Client: The target is a thioesterase from Alistipes: MARTLTTSIQKRFSDIDPFQHVNNVSQQMYFDVGKMEYYEKILGADALLGDLRIVTVSTSTSYLGQVRMTDPVRITTTCERIGTKSLTLFQQMLVGEEVRSESRSVMVVFDFPNQCSRPVPDEWRRRLLAE

The starting design is a 76-residue minibinder: GRIINVQVDPFKEPDVRELAKEFVKDALKELGGDVKVKYDPGSTKSSKSGPAATLVAFAEELIDKYTRVNLTFEKN

This is the structural model for those sequences.
């Protein structure tokens, strides 16, 4: 299981602004698709459906270049840091080999039944660090 | 340009609140220069501008004061 996951994005007409570029809201949704696929493939279904959830605390996004309606879009997702209760995900939006946007997000492990944060489970930590 | 969005819902947990502050501090240092912040503590939307380094303390104050904070930073 690779630490970096690449997600292909299927664009929709509603993603496009009047200048025929992918708008910033849609770019955020593409990053979110990458996060969901990352959790599913790296951590497994329990991370999506269990009592412990991953919730966003903070996001930093850089829009470095435009993404056009006809550009094939890929998202790369990597876990660049694991804290006691947190993960930092780094993502890039690629057209070919060119980075058009990038995003860094701090996520917290959340105990949904008890409504509080919890340490990253040892199993999740192991899977996130696996090669 | 670069836009930094911060939504903080610390669940009234000091360590989560400190994590959010560290993230904002690092992001603002990386952004640098003169920055405009739009912020929404509660129902009011406001903006402020200044050097990124001075906005760190402002953002930390908002994160301490409110249960939920939405901040958007953009380089001028």
């Amino acid at each position: 299981m690779a630490r970096t996951l690449t997600t292909s994005i299927q664009k929709r007409f509603s993603d496009i602004d009047p200048f025929q570029h992918v708008n910033n809201v849609s770019q955020q949704m593409y990053f979110d698709v990458g996060k969901m696929e990352y959790y599913e493939k790296i951590l497994g279904a329990d991370a999506l459906l269990g009592d412990l959830r991953i919730v966003t605390v903070s996001t930093s996004t850089s829009y470095l270049g435009q993404v056009r309606m006809t550009d094939p879009v890929r998202i790369t997702t990597t876990c660049e840091r694991i804290g006691t209760k947190s993960l930092t995900l780094f993502q890039q939006m690629l057209v070919g080999e060119e980075v058009r946007s990038e995003s860094r997000s701090v996520m917290v492990v959340f105990d949904f039944p008890n409504q509080c944060s919890r340490p990253v489970p040892d199993e999740w930590r192991r899977r996130l660090l696996a090669e | 340009g670069r836009i930094i969005n911060v939504q903080v819902d610390p669940f009234k947990e000091p360590d989560v609140r400190e994590l959010a502050k560290e993230f904002v501090k690092d992001a603002l240092k990386e952004l640098g220069g003169d920055v405009k912040v739009k912020y929404d503590p509660g129902s009011t939307k406001s903006s402020k501008s200044g050097p990124a380094a001075t906005l760190v303390a402002f953002a930390e104050e908002l994160i301490d004061k409110y249960t939920r904070v939405n901040l958007t930073f953009e380089k001028n």

Where do they meet?

Consultant: The binder's first strand pairs with the target strand spanning V55 to Y63. The binder's following loop and first helix reach target K85, V106, F110, C116 and S117. All structures and outcomes here come from comparing predicted complexes, not from measurements.

Client: What does Q7L+E13S+L19T do?

Consultant: Binder strand residue Q7 grazes target T56 to S58, helix residue L19 grazes target S86 and V108, and loop residue E13 rests on target C116 and hydrogen-bonds to S117. This variant ranks far worse and has no reliable pose. No single mutation can be blamed, and the starting design stays.

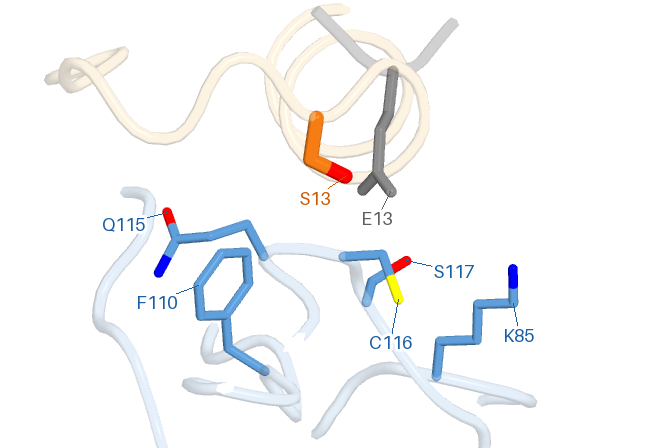
E13S near target F110, C116 and S117, with the old side chain gray, the new one orange and target residues blue. Dashes in these pictures mark polar contacts in a single prediction; the discussion ignores those that don't recur across predictions.

Client: And E13N alone?

Consultant: It replaces the same glutamate against target C116 and S117, and the modelled interaction gets weaker. The pose is again uncertain, so contacts cannot explain the loss.

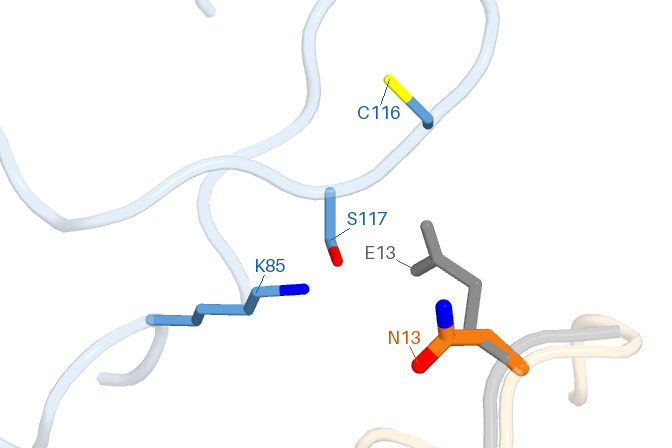
E13N laid onto the earlier pose, beside target K85, C116 and S117.

Client: What about F23Q, in the first helix?

Consultant: Binder F23 lies against target S58, T59, S60 and V106. The variant ranks better and becomes the running best. Q23 hydrogen-bonds to target S58 and the R104 backbone, so an amide probably suits this partly polar patch. The strand pairing also shifts by two residues: binder I3 now pairs with target Y63, and binder N5 with target T61.

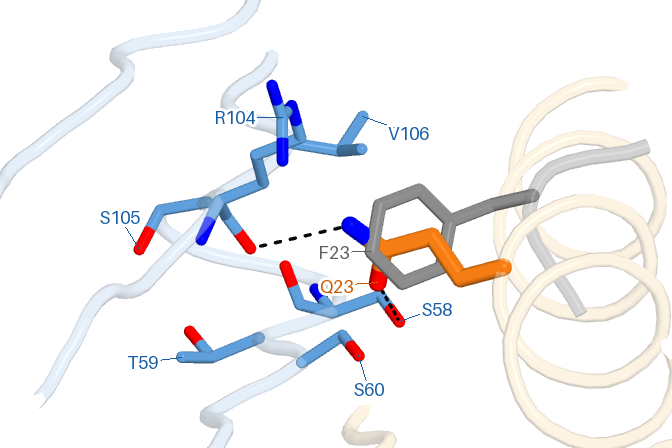
F23Q among target S58, S60, R104 and V106.

Client: With Q23 in place, how does I3A fare?

Consultant: Binder I3 holds target Y63 through a backbone hydrogen bond. The ranking hardly moves, and I3 stays. Alanine keeps that bond, which presumably needs no large side chain.

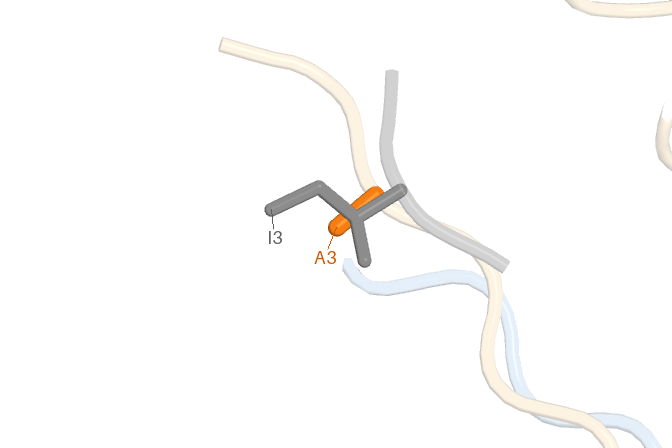
I3A, with no target residue close enough to draw.

Client: What happens with L19I?

Consultant: Binder L19 now sits against target V106. Isoleucine ranks worse, although it keeps the contact. Its side chain branches at the beta carbon, next to the backbone, which may suit the helix less well.

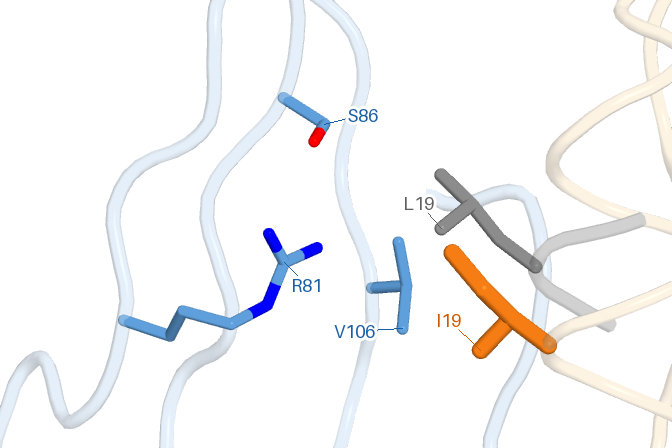
L19I near target R81, S86 and V106.

Client: And Q23E?

Consultant: Binder Q23 bonds to target S58 and the R104 backbone. With glutamate, the modelled interaction gets weaker. The S58 bond survives, but the R104 bond goes, as does the pairing of binder I3 with target Y63. Glutamate lacks the amide's hydrogen-bond donor, a likely cause.

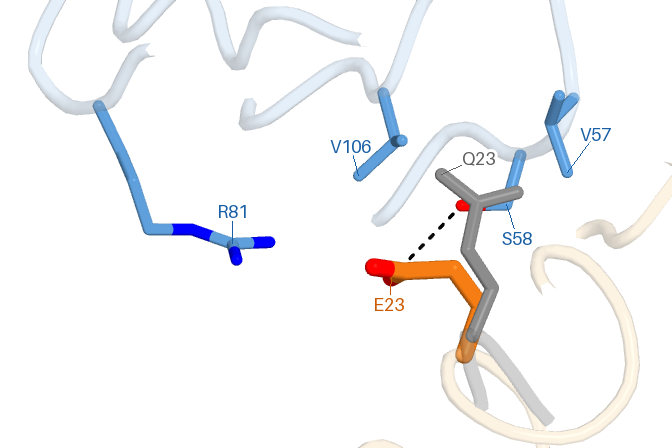
Q23E near target S58 and V106, with the old binder laid onto the new pose.

Client: What does E13F do?

Consultant: In the running best, binder E13 touches and hydrogen-bonds to target S117. The variant ranks about level and is not kept. Phenylalanine lies against target F110, C116 and S117, perhaps making up in packing for the lost bond.

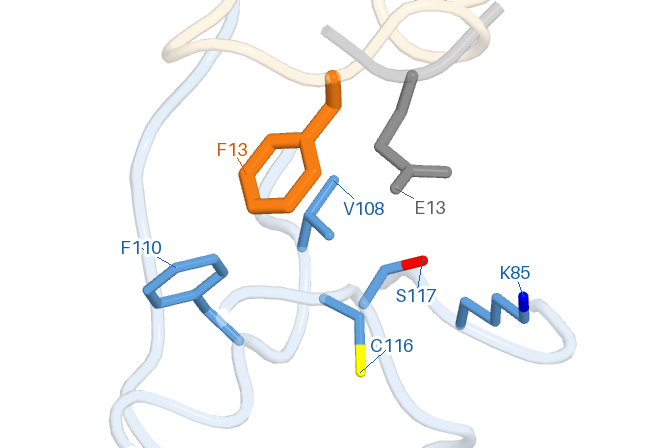
E13F beside target F110, C116 and S117.

Client: How about I4L, in the first strand?

Consultant: Binder I4 only brushes target S60, T61 and S62. The modelled interaction gets much weaker. Leucine brushes the same residues, but binder I3 loses its pairing with target Y63, while binder E22 gains a salt bridge to target R81. Beta-branched residues favor strands, so isoleucine may help hold this one in shape.

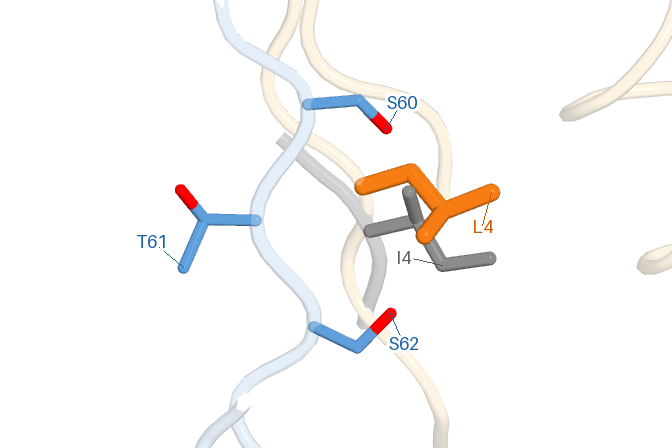
I4L opposite target S60, T61 and S62.

Client: And L19V?

Consultant: This replaces the binder leucine resting on target V106, and it ranks worse. Valine still reaches V106, but like isoleucine it puts a beta branch in the helix, plausibly at the same cost.

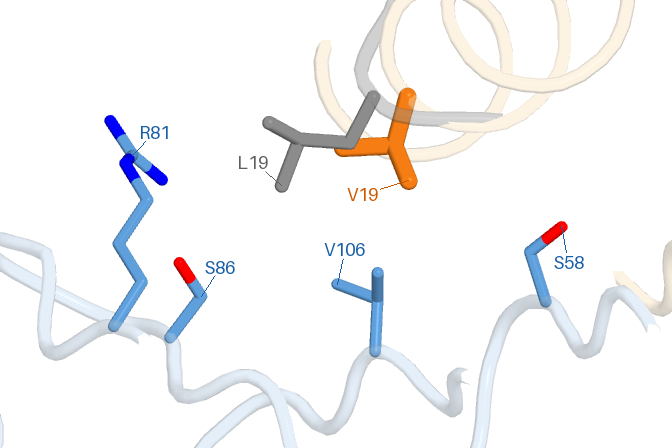
L19V near target S58, S86 and V106.

Client: What about V16M?

Consultant: Binder V16, early in the first helix, contacts target V57. The modelled interaction gets stronger, and M16 joins the running best. Methionine keeps V57 and adds target V108 and F110, suggesting that its long, flexible chain fills this hydrophobic patch more fully.

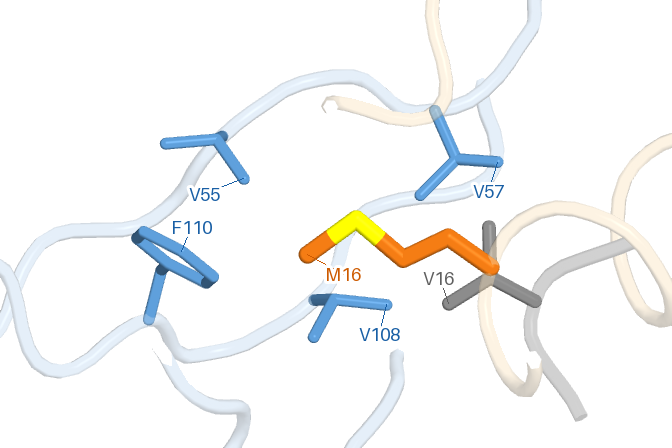
V16M among target V55, V57, V108 and F110.

Client: How does D9N compare with that?

Consultant: Binder D9, just past the first strand, makes a backbone hydrogen bond with target V57. Asparagine ranks better and is carried forward. That bond remains, and binder N5 and Q7 gain hydrogen bonds to target Q28. Removing the charge may let the strand settle differently, an indirect effect.

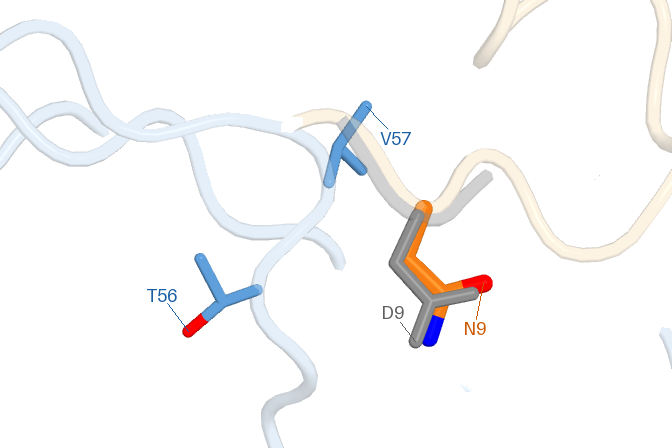
D9N beside target T56 and V57.

Client: What happens with Q23A?

Consultant: Binder Q23 lies across target S58 to S60, bonding to S58 and the backbones of T59 and R104. The variant ranks far worse. Alanine scarcely reaches the target strand, and the binder's bonds to target Q28 vanish too. Glutamine's reach and amide seem to anchor the helix.

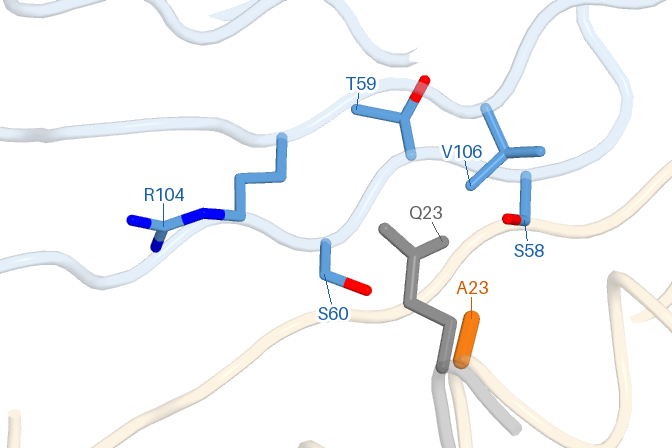
Q23A facing target S58, T59, S60 and R104.

Client: And I4L on the current running best?

Consultant: Here binder I4 rests on target S62. Once again the modelled interaction is much weaker. Leucine only skims the target strand, and the bonds to target Q28 are lost. That fits a role for isoleucine's shape, beyond its hydrophobicity.

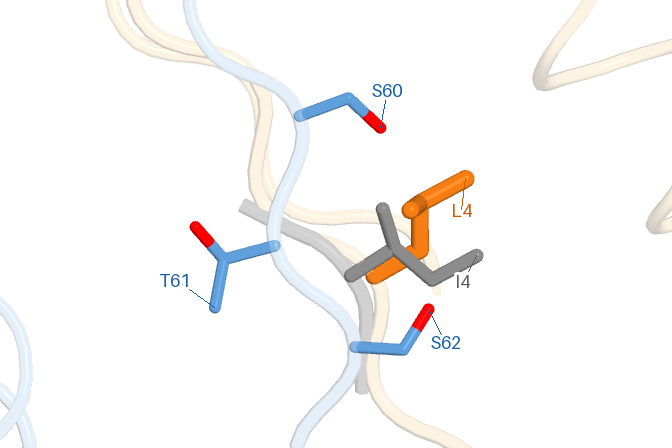
I4L alongside target S60, T61 and S62.

Client: What does E30R do?

Consultant: Binder E30, farther along the first helix, has only a glancing contact with target S62. The ranking is essentially unchanged, so E30 stays. Arginine hydrogen-bonds to target S60 but brings its positive charge near target R104, and those effects may cancel. The bonds to target Q28 also go, so losing them does not always lower the ranking.

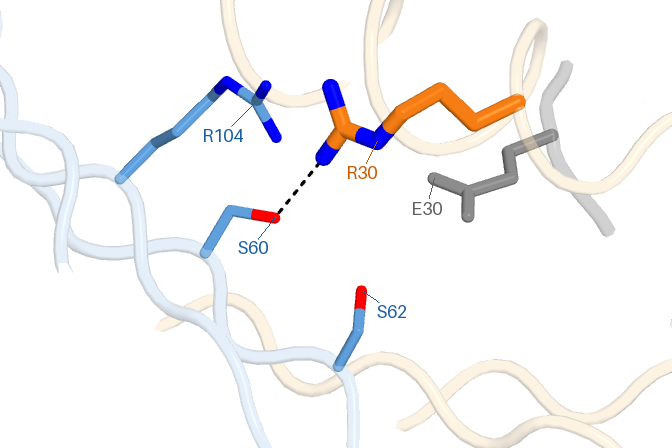
E30R near target S60, S62 and R104.

Client: How about I3R?

Consultant: Binder I3 now both pairs with and leans on target Y63. Arginine ranks worse. It keeps those contacts and adds a bond to target N24, but the binder loses its bonds to target Q28, and binder Q23 lets go of the target T59 backbone. The new contact may pull the interface out of alignment.

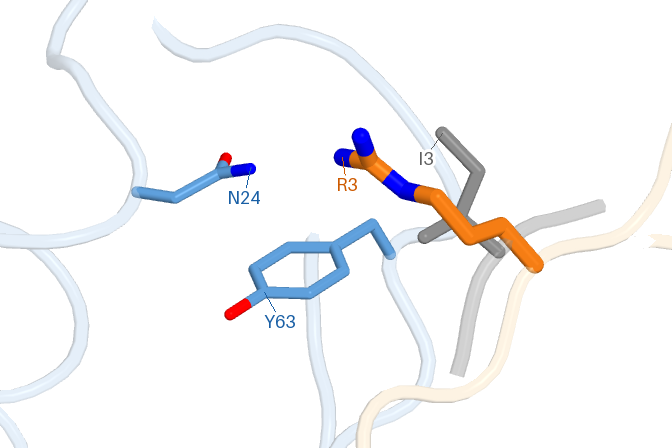
I3R beside target N24 and Y63.

Client: And I4F?

Consultant: This replaces the binder isoleucine against target S62, and the modelled interaction weakens sharply. Phenylalanine still touches S62, though the bonds to target Q28 disappear. Touching S62 seems insufficient; like leucine, phenylalanine lacks the beta branch that may support the strand.

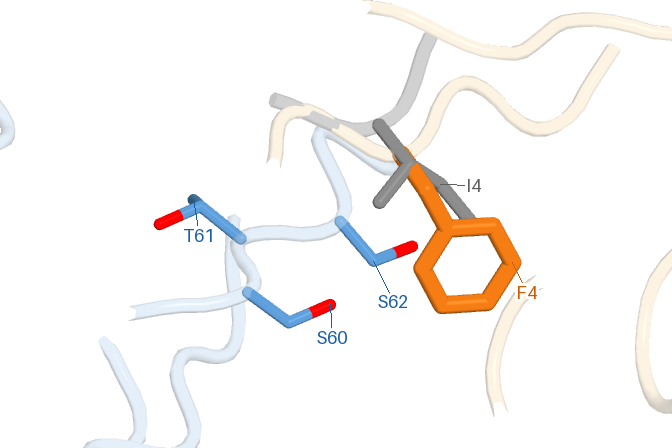
I4F opposite target S60, T61 and S62.

Client: What about L19Y?

Consultant: Binder L19 contacts target V106. Tyrosine ranks about the same, and leucine stays. The ring spreads over target V57, S86, V106 and V108, while binder I4 slips off target S62. There is apparently room for bulk without a beta branch, but wider contact brings no net gain.

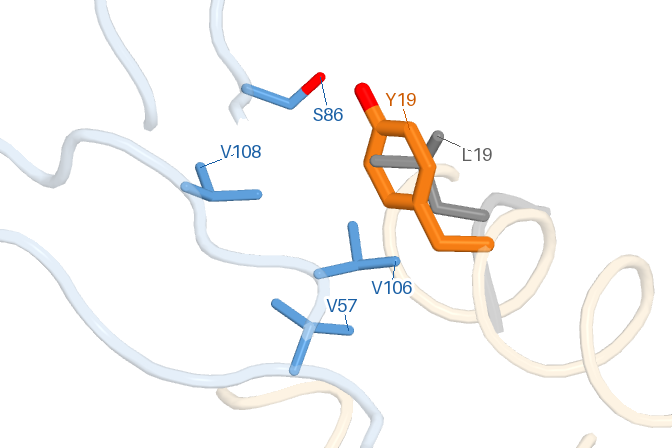
L19Y among target V57, S86, V106 and V108.

Client: How does M16A+S43G+L62I fare?

Consultant: Binder M16 covers target V57, V108 and F110; binder S43, in a loop, and L62, in the second helix, have no lasting target contact. The variant roughly ties with the running best and is not adopted. A16 touches only target V57, and the other mutated residues stay off the interface. Binder K12 now meets target F110 and binder E13 meets target V108, which may compensate, but the mutations' effects cannot be separated.

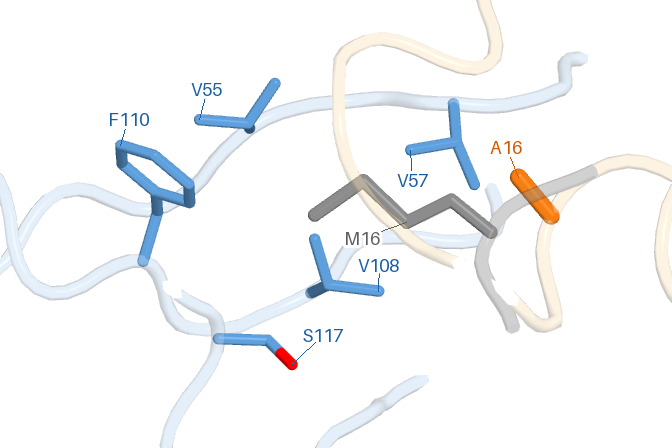
M16A near target V57, V108 and F110.

Client: And F11M+E13N+S46A?

Consultant: In the binder's loop, F11 lies on target V55 and F110, and E13 bonds to target S117. Binder S46, in the third strand, makes no steady contact. The modelled interaction gets stronger, and all three mutations are kept. M11 retains target F110, N13 only grazes target F110, Q115 and C116, and A46 stays off the interface. Binder D15 now bonds to target S117, possibly taking over from E13. E13N alone ranks worse in the starting design, so context seems to matter, and no single mutation earns the credit.

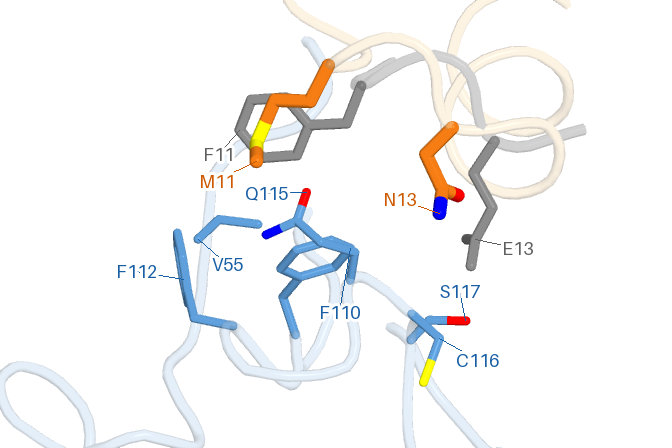
E13N and F11M near target V55, F110, C116 and S117.

Client: Which design is best overall?

Consultant: That one, carrying D9N+F11M+E13N+V16M+F23Q+S46A. It ranks far better than the start, and its interface is predicted with confidence. Its sequence is: GRIINVQVNPMKNPDMRELAKEQVKDALKELGGDVKVKYDPGSTKASKSGPAATLVAFAEELIDKYTRVNLTFEKN

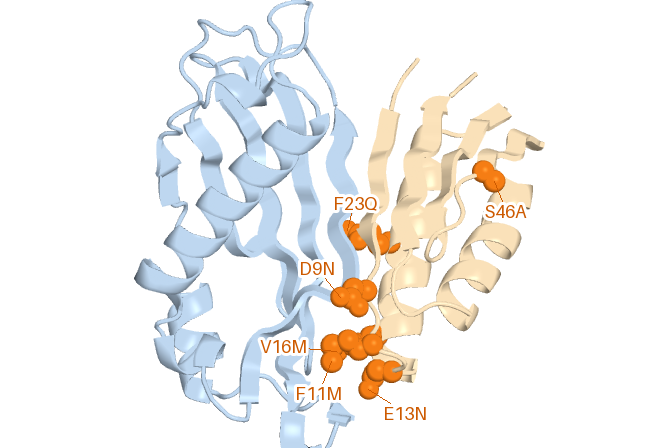
The whole final complex, target pale blue and binder pale orange, with side chains that differ from the start as orange spheres.

Client: So what does this target want from a binder?

Consultant: The predictions favor a paired strand, with the backbones of binder residues 3, 5, 7 and 9 bonded to target Y63, T61, T59 and V57. Along it, they prefer isoleucine at binder position 4 and neutral asparagine over aspartate at 9.

In the binder's helix, they favor glutamine at 23, bonding to target S58 and nearby backbone, and leucine at 19 against target V106, with tyrosine tolerated. Methionine at 16 outranks valine on the hydrophobic patch of target V57, V108 and F110, although alanine holds level in one combination. The binder's loop around 11 and 13 accepts varied chemistry, depending on context.

The predictions argue against leucine or phenylalanine at binder position 4, beta-branched residues at 19, arginine at 3, and phenylalanine, glutamate or alanine at 23.